How can a small helical protein cover exposed leucines and prolines while also satisfying the charged side chains and bare loop backbone around them? That was the problem posed by this site on 7-carboxy-7-deazaguanine synthase (QueE) from Hyperthermus butylicus. Every structure and every shift in binding described here was a computational prediction, untested by experiment.

The target sequence: MSRSARRKTSALNTVLRVVEVFASIQGEGPFTGTYSVFVRLAGCNLRCPFCDTRYAWSLEAGKPLGVEELVEEIARYEPSLVVITGGEPLLQRHPLNSLVEGLESLGLRVQLETNGILPAPARDEQLWRVYHVVSPKDVPVRVPGAKLHPSWVDYARATGRAWFKFLVANEQHVREVAEYVAKLGIPRSRVYIMPLTPEKLDMKELLELHSRIASLAVKWRLNFSPRLHLLVQLP

The starting 84-residue minibinder: SPEDVIREIDETLAKVWELTAKAYEAARRGNLEEAARYLREALELMRKAAELARRIGHEELEREIREYIELIERLIEIIREQRE

Structure prediction before any mutation:
């Protein structure tokens, strides 16, 4: 083959703006407790008042990293799960699909965290085959512009690879979540409620809030998500 | 009333992100000109939302919308880099 026939790779296909890559425990949702590598992508289409990763809001918070190099870096951690989070990862959808392809070619399991404003994966996207934890921000505490795209419910039914996670502080919030998921036709088995933690909560208060929300999950027959990484003081 | 304006801003933001989704779909099909047109429409709506926030004196919301304007401008640039 001629050296001049070498193909150029598009920057859109091969570069992600990445805030951080680190190993930790998945502390939330259906994969709680799993040894994971977290890939935090820059940029977000919301400004949630309760966001605990505000440093990822700007696209400028991320460094441009090549997808192939990123796949190699992730693989060196030998993760049981790769968690793609952010900001909002679907803002970088095209190179994100390339990352997923690379990770899946190595047999790595992938989970995406999204606010669900941008649509669920299409059947011909690499993202179709990964797991998704969708955190709608229009209930119980409504964030401006936070409308869940209806395709996420259809995707969850078609694939069984999406769950819906809601931050709640009290029983009124749980009631609002229950009404919301019932209206959308989201089955209870796909719904997690998780403690809405204020910034200045000591460990005792954090444990009490977890206990209260877990009791409500049982009462309302919903799944409970801890914020385990906060309880065990991991990133 | 300020509450009516905030509701209008909220509806406008939802439309902006729907247009952003349409831009991605167009780009995925190879229609980069169409993708750019959707993003420019989203940018115009976002500028209108910023003006609405300014008119009611909602400084924090206006600041947030200006950050979203920057985000959309960067998405347009990323698509242009694809075409180079």
């Amino acid at each position: 083959m001629s050296r001049s026939a070498r193909r150029k790779t598009s920057a859109l296909n091969t570069v992600l703006r990445v805030v951080e890559v680190f190993a930790s425990i998945q502390g939330e949702g259906p994969f709680t407790g799993t040894y994971s590598v977290f890939v935090r992508l820059a940029g977000c289409n919301l400004r949630c008042p309760f966001c605990d990763t505000r440093y990822a809001w700007s696209l400028e918070a991320g460094k441009p990293l090549g997808v192939e190099e990123l796949v190699e870096e992730i693989a060196r951690y030998e993760p049981s799960l790769v968690v793609i989070t952010g900001g909002e990862p679907l803002l970088q959808r095209h190179p994100l699909n390339s990352l997923v392809e690379g990770l899946e070619s190595l047999g790595l399991r992938v989970q995406l965290e999204t606010n669900g404003i941008l649509p669920a994966p299409a059947r011909d996207e690499q993202l179709w085959r990964v797991y998704h934890v969708v955190s709608p921000k229009d209930v119980p505490v409504r964030v401006p512009g936070a409308k869940l795209h209806p395709s996420w419910v259809d995707y969850a039914r078609a694939t069984g690879r999406a769950w819906f996670k809601f931050l709640v502080a009290n029983e009124q919030h749980v009631r609002e979540v229950a009404e919301y998921v019932a209206k959308l036709g989201i089955p209870r088995s796909r719904v997690y409620i998780m403690p809405l933690t204020p910034e200045k909560l000591d460990m005792k208060e954090l444990l009490e809030l977890h206990s209260r929300i877990a009791s409500l999950a049982v009462k309302w027959r919903l799944n409970f998500s801890p914020r385990l990484h906060l309880l065990v003081q991991l990133p | 009333s300020p509450e009516d304006v905030i509701r209008e801003i909220d509806e406008t933001l939802a439309k902006v992100w729907e247009l952003t989704a349409k831009a991605y779909e167009a780009a995925r099909r190879g229609n980069l000109e169409e993708a750019a047109r959707y993003l420019r429409e989203a940018l115009e709506l976002m500028r209108k939302a910023a003006e609405l926030a300014r008119r009611i004196g909602h400084e924090e919301l206006e600041r947030e919308i200006r950050e979203y304007i920057e985000l959309i401008e960067r998405l347009i640039e990323i698509i242009r880099e694809q075409r180079e």

The binder met the target with helices 1 and 3. Each mutant was built from, and compared with, the best design so far, which we will call the template. All substitutions were in the binder.

## Mutant 1: Y24L and Q82L

Binder Tyr24, on helix 1, lay against target Arg93, and Gln82, on helix 3, against target Leu12. With both changed to leucine, the mutant probably underperformed in silico. Leu24 only grazed target Leu90, Leu91 and Leu118, while Leu82 stayed on target Leu12. Neither substitution could be singled out.

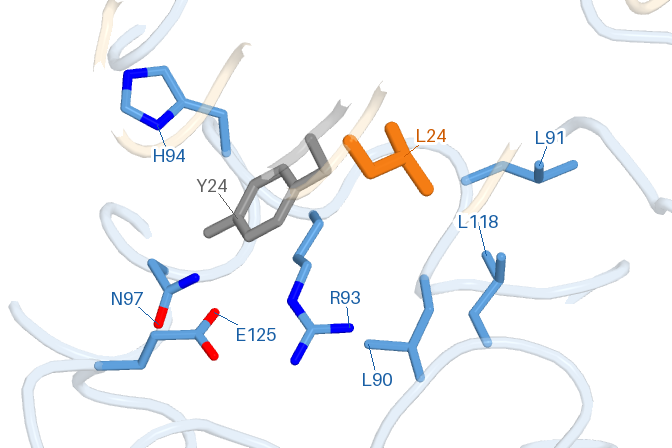
Y24L, with the old side chain gray, the new one orange and target residues blue, including Leu91, Arg93 and Leu118. These views use one predicted model apiece and draw its polar contacts as dashes; some don't hold up in repeat predictions, and the text doesn't count them.

## Mutant 2: Y24L and E60Y

The tyrosine beside target Arg93 was replaced again, now along with binder Glu60, which had no stable contact. This pair was predicted to strengthen binding and became the template. Leu24 settled against target Leu91 and Leu118, whereas Tyr60 merely brushed target Arg47. Matching leucine with leucines was a plausible source of the gain.

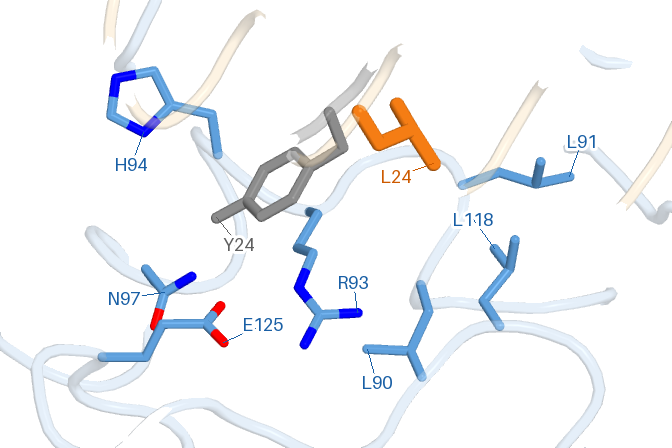
Y24L near target Leu90, Leu91, Arg93 and Leu118.

## Mutant 3: T20L and Y60E

Binder Thr20 lightly touched target Leu91, as Tyr60 did target Arg47. Introducing leucine at 20 and restoring glutamate at 60 ranked slightly higher, and both were kept. Leu20 reached target Leu118, perhaps burying more nonpolar surface. Binder Glu60 again had no steady partner, so the tyrosine seemed dispensable.

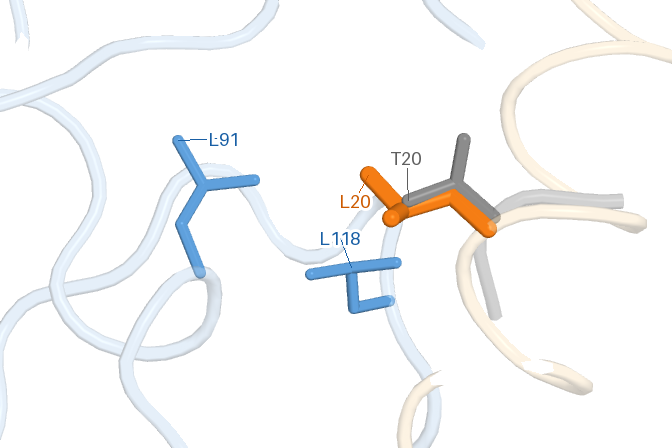
T20L beside target Leu91 and Leu118.

## Mutant 4: L20T and E67W

Here Leu20, resting on target Leu118, was replaced together with Glu67, which formed a salt bridge with target Arg47. The result was computed to be strongly unfavorable. Thr20 hardly reached target Leu91, and Trp67 lay against target Cys44 and Trp57. Aromatic packing was apparently a poor exchange for the charge pair, though L20T may have contributed.

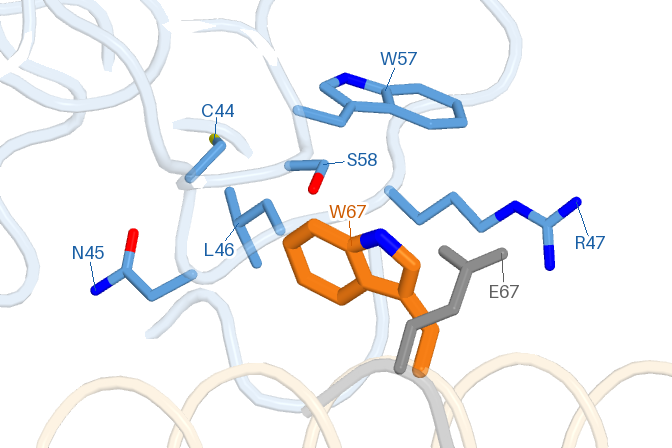
E67W with target Cys44, Arg47 and Trp57.

## Mutant 5: L20T and L71M

Two binder leucines changed: Leu20, on target Leu118, and Leu71, on target Leu59 and Leu91. Predicted binding was essentially unchanged, and the template stood. Thr20 skimmed target Leu91, while Met71 met target Cys44, Asn45 and Leu91, suggesting that another flexible nonpolar side chain could serve there.

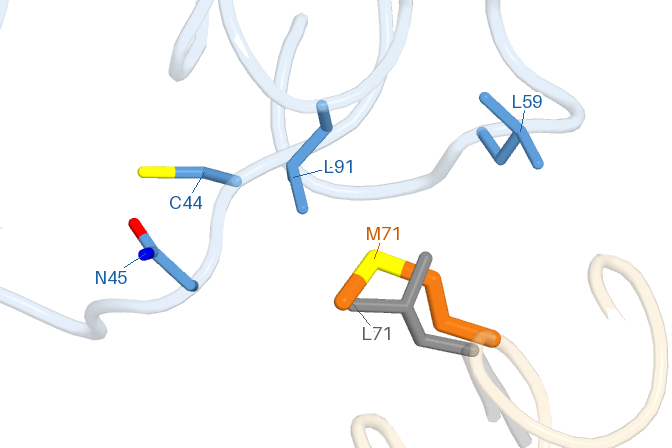
L71M among target Cys44, Asn45, Leu59 and Leu91.

## Mutant 6: L20T and E64L

The same change beside target Leu118 accompanied replacement of Glu64, which lay along target Arg47. This mutant was predicted to bind far more weakly. It could not be placed reliably on the target, so its contacts offered no explanation. Losing a negative charge near the arginine was one possibility.

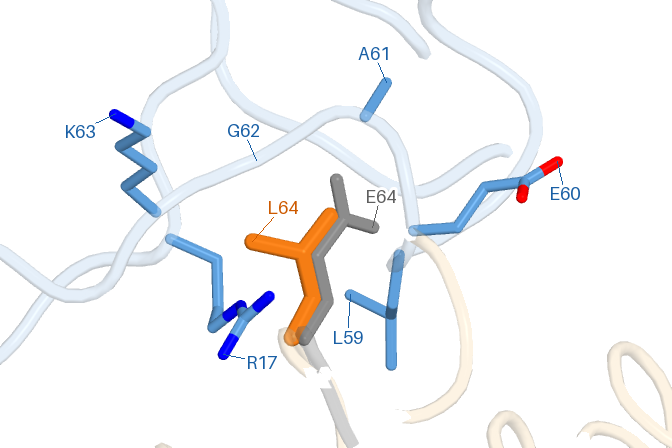
E64L, with the old binder overlaid on the new pose, near target Arg17, Leu59 and Glu60.

## Mutant 7: L20T and E25Y

Next, Leu20, the partner of target Leu118, changed alongside binder Glu25, which had no lasting contact. The mutant ranked slightly lower. Tyr25 found no partner either, Thr20 just reached target Leu91, and binder Leu24 shifted from target Leu118 to Leu91. Binder Leu13 also lost target Pro144. Looser packing along helix 1 may have explained the small decline.

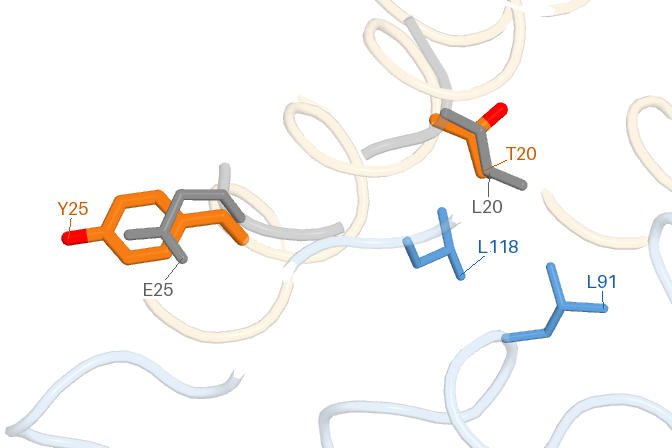
L20T and E25Y, with target Leu91 and Leu118.

## Mutant 8: L13F and L20T

Binder Leu13 covered target Pro144 and Gly145, while Leu20 touched target Leu118. Changing both was computed to be slightly favorable, giving a new template. Phe13 covered the same loop, Thr20 grazed target Leu91, and binder Arg28 gained a salt bridge to target Glu125. Either that bridge or a flat ring over proline and glycine could have helped.

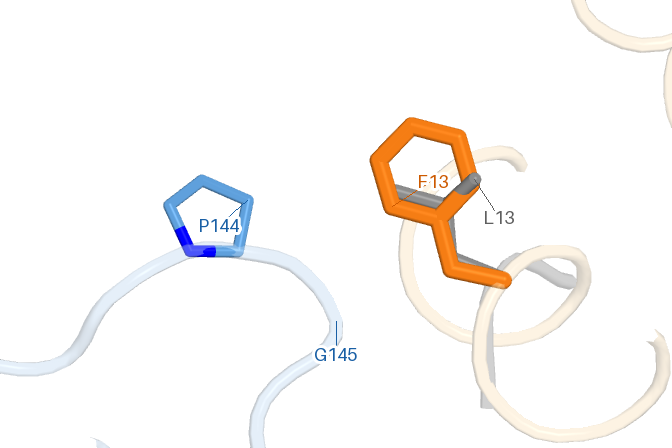
L13F at target Pro144 and Gly145.

## Mutant 9: F13L and A21V

Phe13, on target Pro144 and Gly145, reverted to leucine, and Ala21, against target Pro119, became valine. The mutant underperformed in silico by a wide margin. Leu13 held the loop and Val21 touched target Leu118 and Pro119, but binder Arg28 lost target Glu125 altogether. The branched valine may have been too bulky for such a close approach.

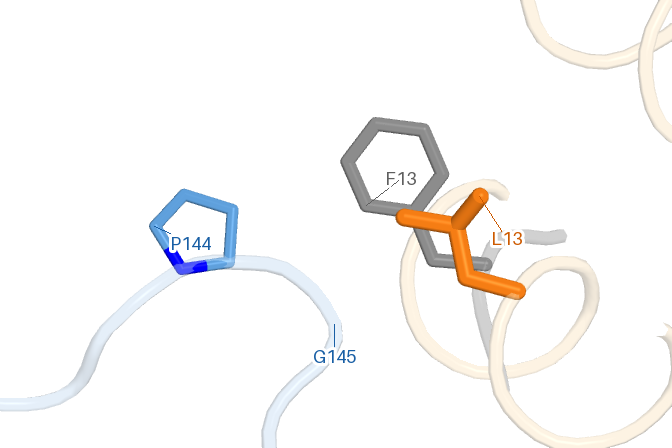
F13L at target Pro144 and Gly145.

## Mutant 10: F13L and E81L

The same reversion over the target loop came with replacement of binder Glu81, then without a consistent contact. The mutant ranked level with the template and was not adopted. Leu81 reached target Leu12 and binder Gln82 hydrogen-bonded to target Asn13, while binder Arg28 lost its bridge to target Glu125. Gains and losses may have cancelled, and valine now looked the likelier cause of the previous drop.

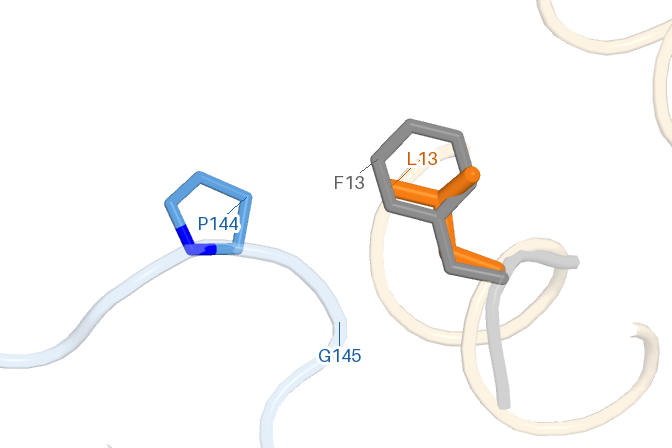
F13L beside target Pro144 and Gly145.

## Mutant 11: F13L and L75F

Phe13 on the loop was again replaced, this time with Leu75, which sat at the fringe of target Leu59 and Leu91. The pair was predicted to weaken binding slightly. Phe75 leaned on target Leu91 and binder Leu61 gained target Pro144, but the bridge from binder Arg28 to target Glu125 disappeared. The added packing apparently fell short of compensating.

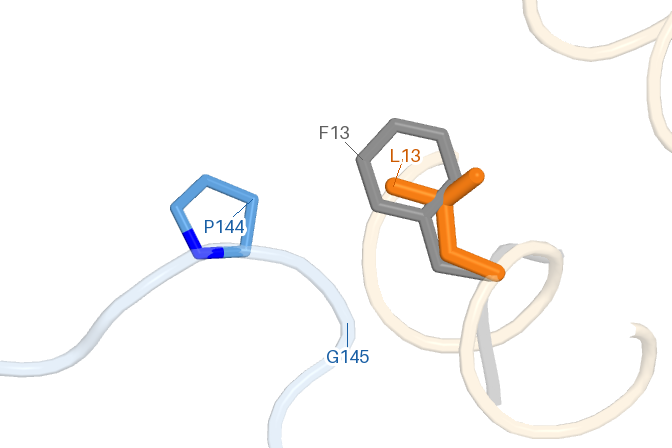
F13L, with target Pro144 and Gly145.

## Mutant 12: F13L, A14E and Q82W

Binder Phe13 covered target Pro144 and Gly145, Ala14 had no steady partner, and Gln82 now faintly touched target His94. The triple mutant slightly outperformed the template in silico and replaced it. Leu13 retained the loop contacts. Glu14 formed a salt bridge with target Arg142 and lay against target Gly145 and Lys147, while Trp82 spread over target Gln92, His94 and Pro95. Binder Ile78 also gained target Leu59. Charge pairing and broad aromatic contact were both plausible contributors.

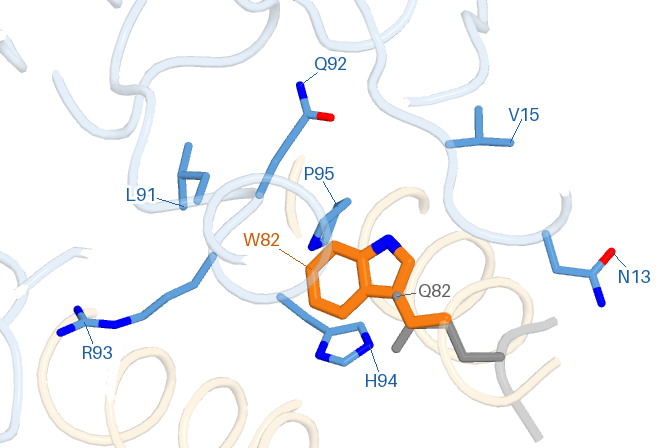
Q82W near target Gln92, His94 and Pro95.

## Mutant 13: E14A, E60D and W82Q

These substitutions took Glu14 from target Arg142, took Trp82 from the patch around target His94, and shortened the unengaged binder Glu60. The mutant ranked a little lower. Ala14 only brushed target Gly145, and neither Asp60 nor Gln82 held a contact. The decline was consistent with a modest contribution from Glu14, Trp82 or both.

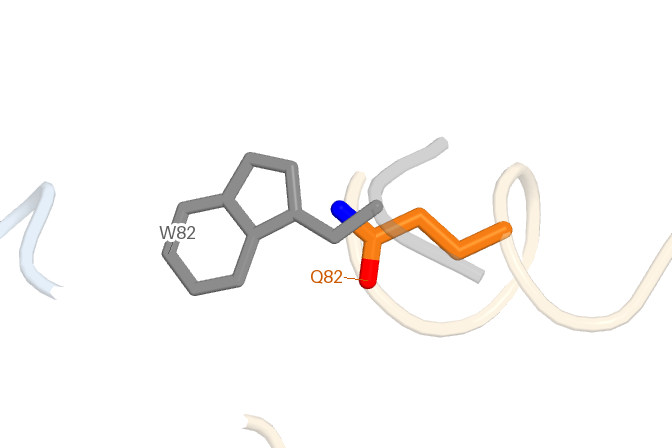
W82Q, with the old binder overlaid on the new pose and no target residue near enough to draw.

## Mutant 14: E14A, E64M and W82Q

The same reversions, at target Arg142 and His94, were joined by replacement of Glu64 beside target Arg47. The combination was computed to be unfavorable. Ala14 had no stable contact, Met64 touched target Arg47 and Pro144, and Gln82 met target Lys8, Ala11 and Leu12. Binder Trp17 lost its hydrogen bond to the backbone of target Asn45. As with E64L, the result hinted that position 64 needed its charge, although neither substitution was tested alone.

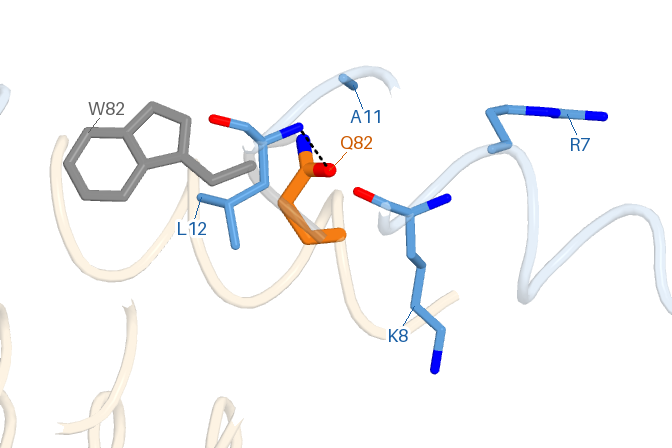
W82Q, with the old binder overlaid on the new pose, near target Lys8, Ala11 and Leu12.

## What the target asked of a binder

Mutant 12 was the best design overall. It differed from the start by Y24L, A14E and Q82W, and was predicted to bind far more tightly.

Its sequence: SPEDVIREIDETLEKVWELTAKALEAARRGNLEEAARYLREALELMRKAAELARRIGHEELEREIREYIELIERLIEIIREWRE

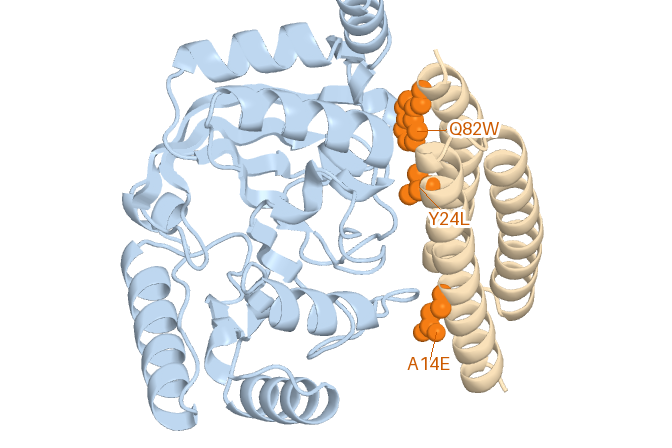
The final complex, with the target pale blue, the binder pale orange and the side chains changed from the start as orange spheres.

On binder helix 1, the predictions favored acids at 10 and 14 for target Arg142, leucine or phenylalanine at 13 over target Pro144, and tryptophan at 17 against target Asn45 and Ile117. They also favored a small alanine at 21 facing target Pro119, leucine at 24 for target Leu91 and Leu118, and arginine at 28 for target Asp124 and Glu125.

On helix 3, the preferred arrangement surrounded target Arg47 with binder Glu64, Glu67 and Tyr68, put leucine or methionine at 71 against target Leu91, and laid tryptophan at 82 over target His94 and Pro95. Positions 10, 17, 28 and 68 were never varied, so their roles rested on modelled contacts alone.

The predictions argued against hydrophobic replacements for the acids beside target Arg47, and against extra bulk at binder position 21, although each came with other substitutions. Added nonpolar contact was no guarantee of a predicted gain, particularly when a charge pair was lost along the way.